# Fitting an antibody to a helical site on a MarR-type domain

A tryptophan on a helix, with a glutamate and an aspartate about a turn away, marked this site on an HTH marR-type domain-containing protein from Natrialbaceae. The binder was an antibody Fv. All structures and changes in binding described here were computed, not measured.

Target sequence: MSLPEHTADVDDLPWSAKHVLWILEDVGGSIRRDELQEETEMPRRTLDRALTRLEDADIVRRDRDGDDDLRFVRVEITERS

Starting binder: VH: EVQLVQSGAEVKKPGESLRISCKGSGYTFTSYWITWVRQMPGKGLEWMGRIYPGNSRTNYSPSFQGHVTISADKSISTAYLQWSSLKASDTAMYYCARGAGLFSPRFEYWGQGTLVTVSS VL: DIQMTQSPSSLSASVGDRVTITCRASQSIGKVLNWYQQKPGKAPKLLIYAADRLQSGVPSRFSGSGSGTDFTLTISSLQPEDFATYYCQQPGFTGNPTFGQGTKVEIK

Binder residues carry H: for the heavy chain or L: for the light chain, numbered sequentially along each. Target residues, such as that tryptophan, Trp22, have no prefix. Each step edited the current lead, initially the starting binder.

## 1. H:L102F

H:Leu102, in CDR-H3, touched Leu3 and hydrogen-bonded to Glu25 through its backbone. With H:L102F, the binder was likely on par with the current lead, which stayed. The phenylalanine touched Met1 instead and kept the backbone bond, apparently trading one hydrophobic contact for another.

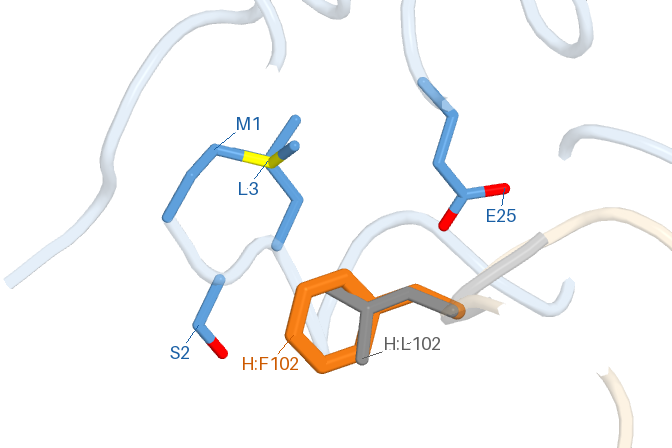
H:L102F near Met1, Leu3 and Glu25, with the old side chain gray, the new one orange and target residues blue. These views use one predicted model apiece and draw its polar contacts as dashes; only those that persist from model to model count as bonds in the text.

## 2. H:W33H + H:F103H + L:F93Y

H:Trp33 in CDR-H1 rested on Thr7, and L:Phe93 in CDR-L3 on Trp15. H:Phe103 lay against His6, Val10, Leu21, Glu25 and Ile77. Owing to these edits, the modelled complex weakened.

The pose shifted. H:His33 only grazed Asp11, H:His103 lost His6 and Ile77, and L:Tyr93 stayed on Trp15. Smaller, more polar rings may have covered the target less well, though no edit was isolated.

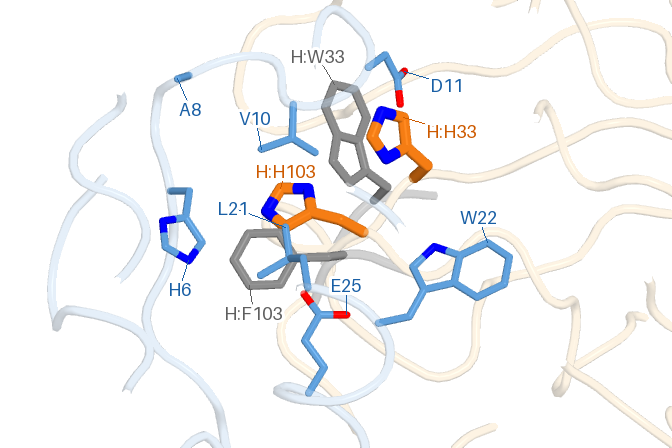
H:F103H and H:W33H near Val10, Asp11, Leu21 and Glu25.

## 3. H:L102Y + L:P91H

H:Leu102 lay beside Leu3, and L:Pro91 in CDR-L3 against Trp22. This variant's affinity was estimated to be close to that of the current lead, so it was not kept.

H:Tyr102 reached Pro4 and retained the Glu25 backbone bond, while L:His91 still met Trp22. Glu41 exchanged a salt bridge with L:Lys31 for a hydrogen bond with L:Ser67. Gains and losses seemed to balance.

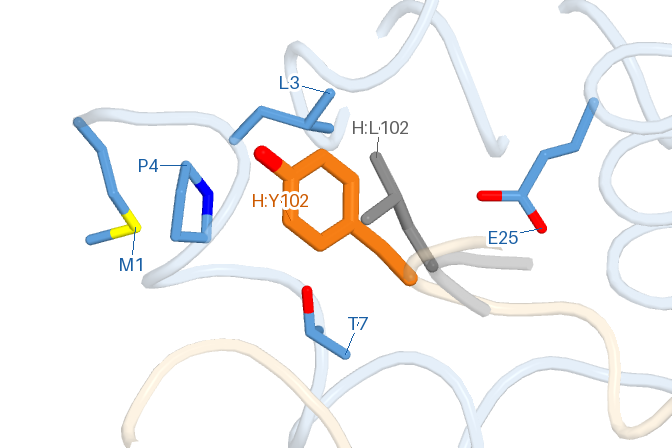
H:L102Y near Leu3, Pro4 and Glu25.

## 4. H:W33T + H:P105I

H:Trp33 covered Thr7, and H:Pro105 in CDR-H3 pressed against Trp22. Editing both gave what was likely a far poorer binder than the current lead. No reliable pose emerged to explain why. Losing a broad ring, or the proline's restraint on the loop, could each have contributed.

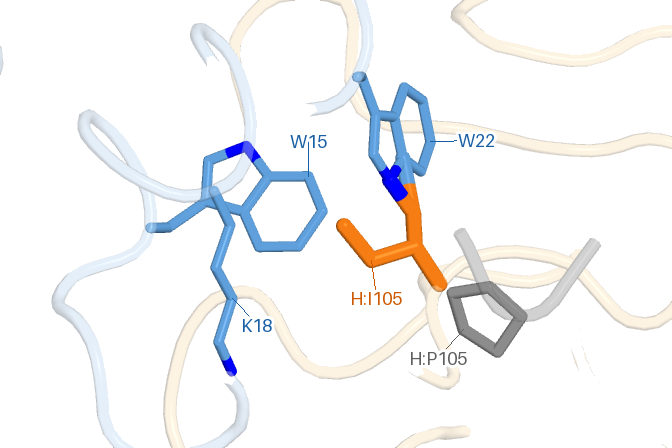
H:P105I near Trp15, Lys18 and Trp22.

## 5. L:F93I

L:Phe93 leaned on Trp15. After L:F93I, the complex was predicted to hold as before, and the current lead remained. The isoleucine touched His19 and Trp22 as well as Trp15. An aromatic ring therefore seemed unnecessary here, and touching more residues brought no evident benefit.

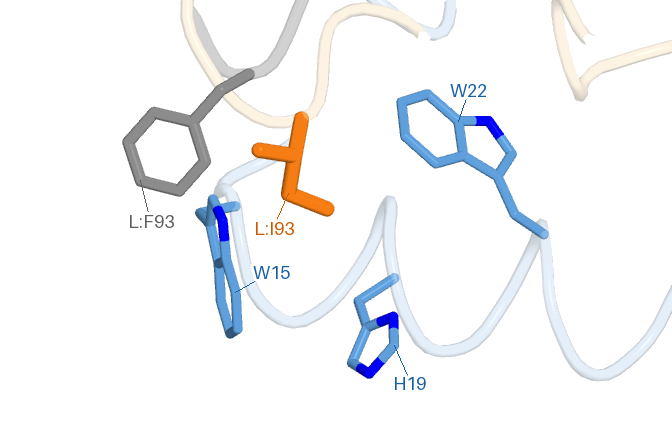
L:F93I near Trp15, His19 and Trp22.

## 6. L:G30W

L:Gly30, in CDR-L1, had no lasting contact with the target. The L:G30W variant's affinity was estimated to be higher than that of the current lead, which it replaced.

The tryptophan settled against Trp15, His19 and Met42, and the framework residue L:Tyr49 gained a hydrogen bond to Asp26. A large, flat side chain probably buried surface that glycine had left uncovered. Because the edit came alone, the gain could be assigned to it.

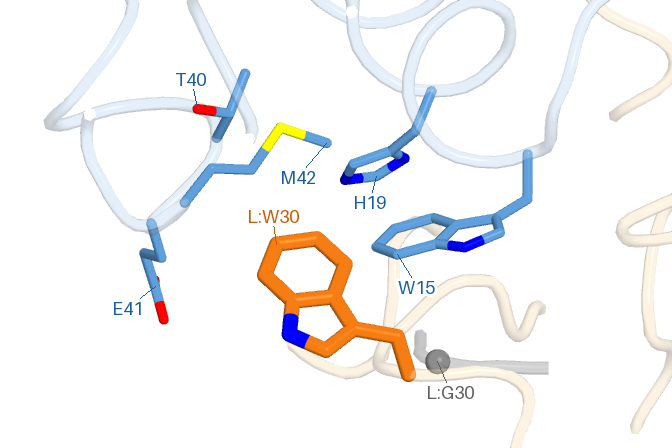
L:G30W near Trp15, His19 and Met42.

## 7. L:G92W

L:Gly92, in CDR-L3, hydrogen-bonded to Lys18 through its backbone. L:G92W left the binder likely on par with the current lead and was not carried forward. The bond survived and the ring touched Asp11. There was room for bulk, but a charged carboxylate probably offered little hydrophobic surface to bury.

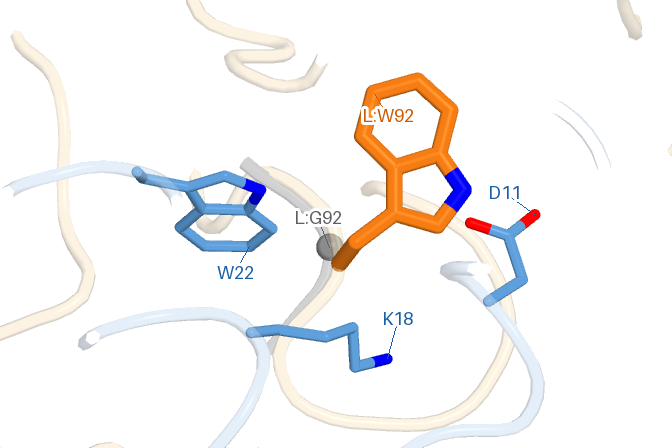
L:G92W near Asp11, Lys18 and Trp22.

## 8. H:S104T + L:D52R

H:Ser104 in CDR-H3 touched Trp22, while L:Asp52 in CDR-L2 sat close to the like-charged Glu41. Owing to this pair, the modelled complex strengthened, and the variant became the current lead.

H:Thr104 stayed on Trp22 and hydrogen-bonded to Glu25 through both backbone and side chain. L:Arg52 formed a salt bridge with Glu41, and the backbone of L:Phe93 bonded to Lys18. Turning repulsion into attraction plausibly helped, as did the threonine's bonds, but their shares could not be separated.

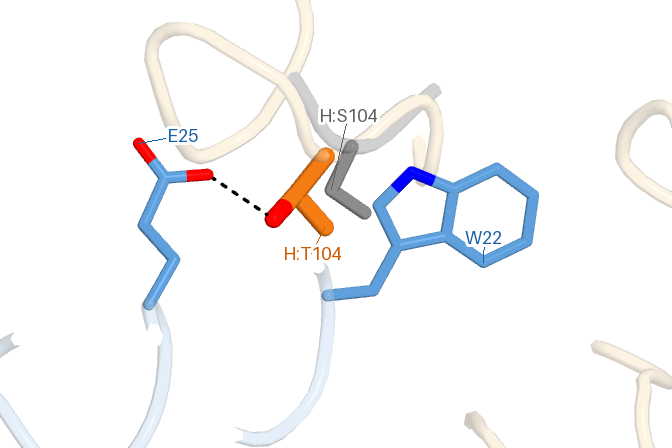
H:S104T near Trp22 and Glu25.

## 9. H:F103Y + L:W30Y + L:F93E

H:Phe103 lay among Thr7, Val10, Leu21, Glu25 and Ile77. L:Trp30 spanned Trp15, His19, Glu41 and Met42, and L:Phe93 touched Trp15. The variant's affinity was estimated to be lower than that of the current lead.

H:Tyr103 kept its neighbours and added a hydrogen bond to His6, but L:Tyr30 lost Trp15 and Glu41. L:Glu93 remained on Trp15. Reduced coverage at L:30, or the cost of burying polar groups, may have outweighed the new bond.

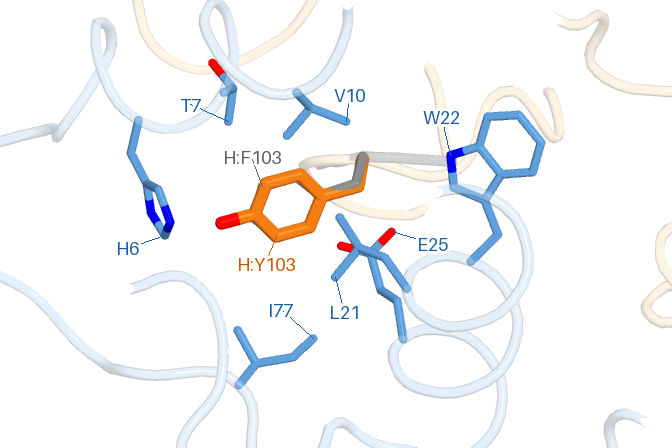
H:F103Y near His6, Val10, Leu21 and Ile77.

## 10. H:Y52N + L:Y49H + L:R52F

H:Tyr52 in CDR-H2 covered Pro4 and Thr7, L:Tyr49 packed against and bonded to Asp26, and L:Arg52 paired with Glu41. These edits gave a likely poorer binder than the current lead.

H:Asn52 touched Leu3 instead, L:His49 kept only the hydrogen bond, and L:Phe52 scarcely reached Glu41. Thinner packing and the missing salt bridge were both plausible causes.

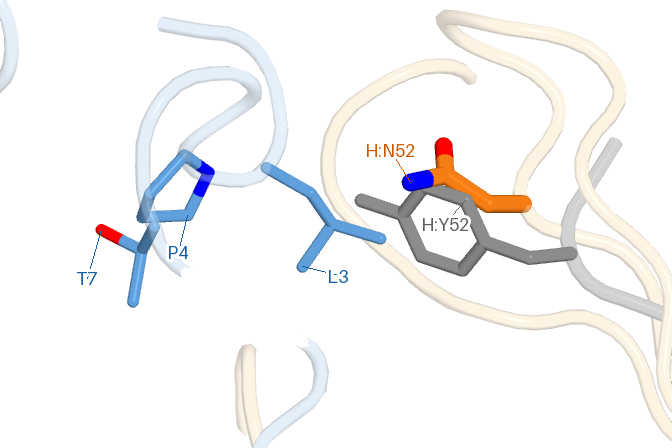
H:Y52N near Leu3, Pro4 and Thr7.

## 11. L:Y49K + L:R53Y + L:P91I

L:Tyr49 engaged Asp26, and L:Pro91 met Trp22. L:Arg53, in CDR-L2, touched Ile23 and held Glu39 by a salt bridge and a bond to its backbone. Owing to these edits, the predicted complex weakened greatly.

L:Ile91 still met Trp22, but L:Lys49 and L:Tyr53 hardly reached their acidic partners, and L:Arg52 lost Glu41. The light chain seemed to have released this acidic patch. Merely placing a lysine near Asp26 did not create a salt bridge.

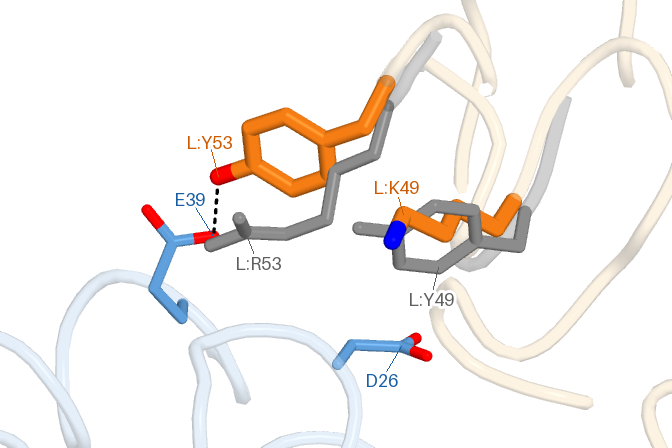
L:R53Y and L:Y49K near Asp26 and Glu39, with the old binder laid onto the new pose.

## 12. H:W33E + H:F103M + H:R106M

H:Trp33 rested on Thr7, H:Phe103 covered the patch around Val10 and Leu21, and H:Arg106 in CDR-H3 formed a salt bridge with Asp26. The variant's affinity was estimated to be far below that of the current lead.

No dependable pose was found. Removing aromatic rings while making the binder more negative probably suited this acidic target badly, but the cause stayed unresolved.

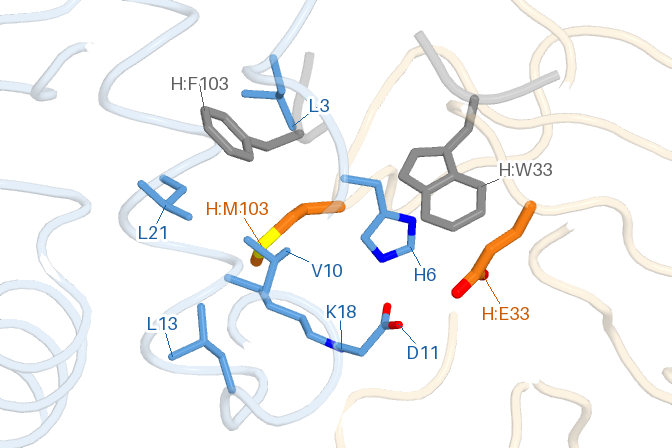
H:F103M and H:W33E near Val10, Asp11 and Leu21.

## 13. H:Y52R + L:R53K + L:F93V

H:Tyr52 lay over Pro4 and Thr7, L:Arg53 held Ile23 and Glu39, and L:Phe93 touched Trp15 and bonded to Lys18. The edited binder was likely poorer than the current lead.

H:Arg52 traded packing for a bond to the His6 backbone. L:Lys53 retained only the salt bridge, and L:Val93 only Trp15, while L:Trp30 lost Glu41 and Met42. Preserving charge at L:53 did not preserve the arginine's other contacts, which may have been part of the cost.

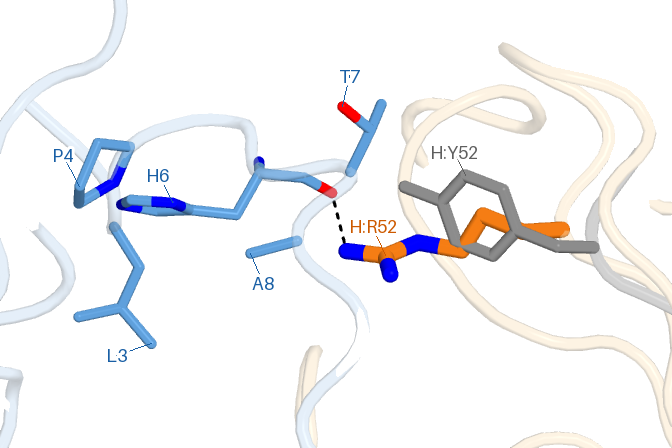
H:Y52R near Pro4, His6 and Thr7.

## 14. L:F93P

L:Phe93 touched Trp15, with its backbone bonded to Lys18. Owing to L:F93P, the modelled complex weakened.

The proline kept both interactions, and L:Ile2 and L:Val32 gained contact with Trp15. However, neighbouring L:Gly92 lost its bond to Lys18, and L:Trp30 lost Glu41. Proline restricts the backbone and may have distorted the loop in this sequence and pose.

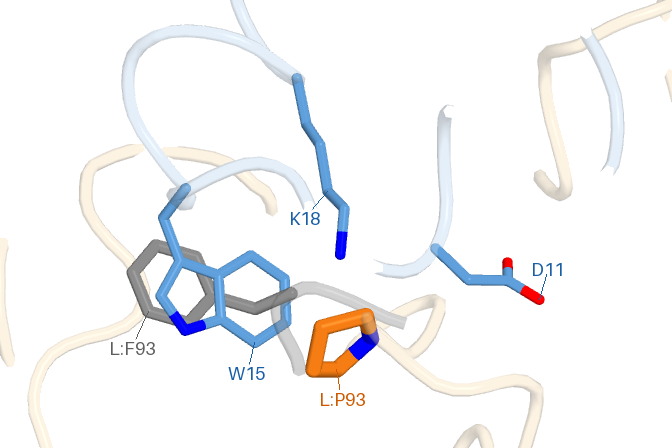
L:F93P near Asp11, Trp15 and Lys18, with the old binder laid onto the new pose.

## 15. H:P105R + L:W30Y + L:F93Y

H:Pro105 sat against Trp22, L:Trp30 stretched from Trp15 to Met42, and L:Phe93 touched Trp15. This variant's affinity was estimated to be much lower than that of the current lead.

H:Arg105 left Trp22 for a salt bridge with Asp11, while H:Phe103 lost Ile77 and H:Thr104 lost its side-chain bond to Glu25. L:Tyr30 retained only Trp15, and L:Tyr93 behaved like the phenylalanine. The new charge pair apparently could not repay a disturbed CDR-H3 and reduced light-chain packing.

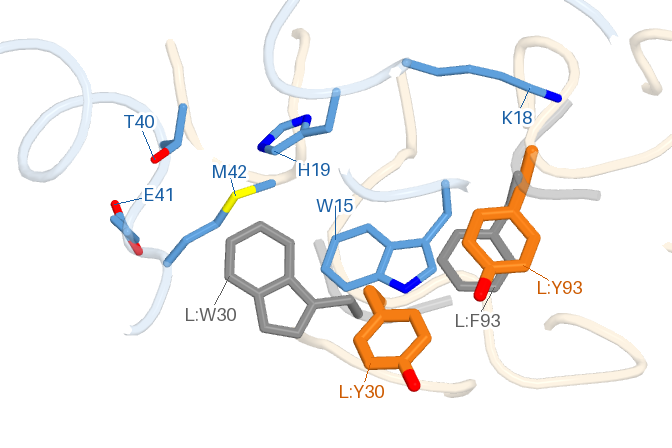
L:W30Y and L:F93Y near Trp15, His19 and Met42.

## 16. H:R50S + H:F103Y + L:Y49T

H:Arg50 in CDR-H2 formed a salt bridge with Asp11, H:Phe103 reached from Thr7 to Ile77, and L:Tyr49 held Asp26. Together the edits gave what was likely a much poorer binder than the current lead.

In a shifted pose, H:Ser50 had no stable contact, H:Tyr103 gave up Thr7 and Ile77 for Ile59, and L:Thr49 moved to Trp22, which H:Pro105 lost. Shortening the partners of both aspartates may have let the binder slide.

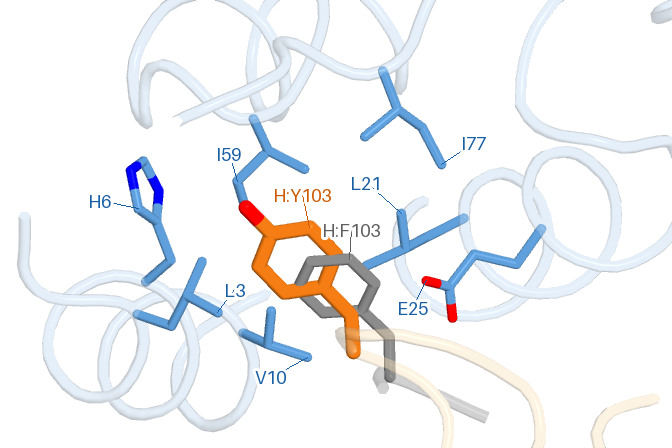
H:F103Y near Val10, Leu21, Ile59 and Ile77.

## 17. H:R57K + L:F93P + L:T94D

H:Arg57 in CDR-H2 touched Ala8, L:Phe93 engaged Trp15 and Lys18, and L:Thr94 only brushed Lys18. Owing to these edits, the predicted complex strengthened, and the variant became the current lead.

The pose shifted. H:Lys57 formed salt bridges with Asp9 and Asp11, L:Pro93 nestled against Trp15, His19 and Trp22, and L:Asp94 touched Trp15. L:Trp30 exchanged Trp15 for Pro43, and L:Arg52 lost Glu41. Since L:F93P alone had been unfavorable, its companions presumably either outweighed its cost or enabled a pose that suited it.

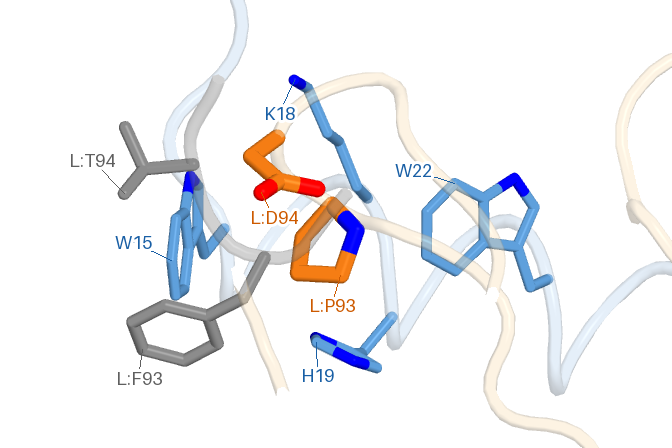
L:F93P and L:T94D near Trp15, Lys18, His19 and Trp22.

## 18. H:G101S + H:R106E

In CDR-H3, H:Gly101 just grazed Glu25, and H:Arg106 paired with Asp26. The variant's affinity was estimated to be far lower than that of the current lead.

There was no trustworthy pose. A glutamate facing Glu25 and Asp26 would be expected to repel them, although replacing the flexible glycine might also have strained the loop.

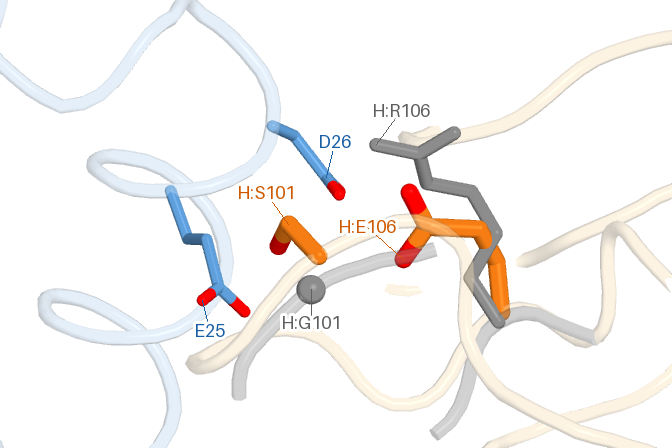
H:R106E and H:G101S near Glu25 and Asp26, with the variant laid onto the earlier design's pose.

## The resulting design

The best design came from step 17 and carried H:R57K + H:S104T + L:G30W + L:D52R + L:F93P + L:T94D. It was predicted to bind far better than the starting binder, with a confidently modelled interface.

Final binder: VH: EVQLVQSGAEVKKPGESLRISCKGSGYTFTSYWITWVRQMPGKGLEWMGRIYPGNSKTNYSPSFQGHVTISADKSISTAYLQWSSLKASDTAMYYCARGAGLFTPRFEYWGQGTLVTVSS VL: DIQMTQSPSSLSASVGDRVTITCRASQSIWKVLNWYQQKPGKAPKLLIYAARRLQSGVPSRFSGSGSGTDFTLTISSLQPEDFATYYCQQPGPDGNPTFGQGTKVEIK

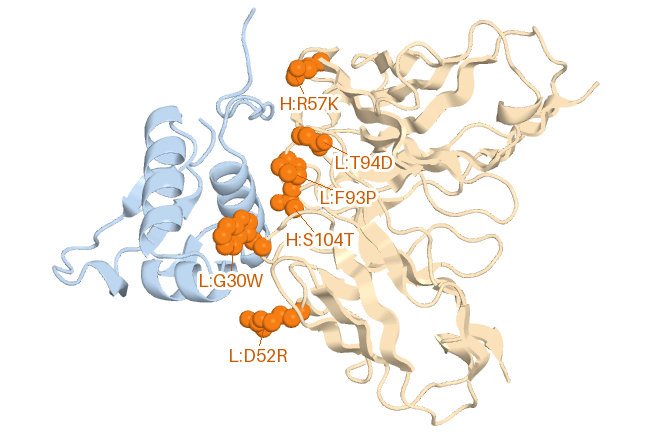
The whole final complex, with the target pale blue, the binder pale orange and side chains that differ from the start as orange spheres.

## What this target wants

The predictions favored a core around Trp22 and Glu25: phenylalanine at H:103 against Val10 and Leu21, threonine at H:104 bonding to Glu25, and prolines at H:105 and L:91 against Trp22. Beside it, a large ring at L:30 covered His19 and the Glu41 to Pro43 loop, the only gain traced to a single edit. The favored designs also kept aromatics at H:33 and H:52, near Ala8, and at L:49, on Asp26.

Around this core, they favored well-placed positive charges: H:Lys57 for Asp9 and Asp11, H:Arg106 for Asp26, L:Arg52 and L:Arg53 for Glu39, and L:Lys31 for Glu41. H:102 and L:92 accepted larger rings without predicted gain, and proline at L:93 depended on its company.

The predictions argued against acids facing the acidic patches, shrinking the aromatic contacts, and trading established packing for a new polar bond. Most of those cautions came from combined edits, so they applied more firmly to the combinations than to any one position.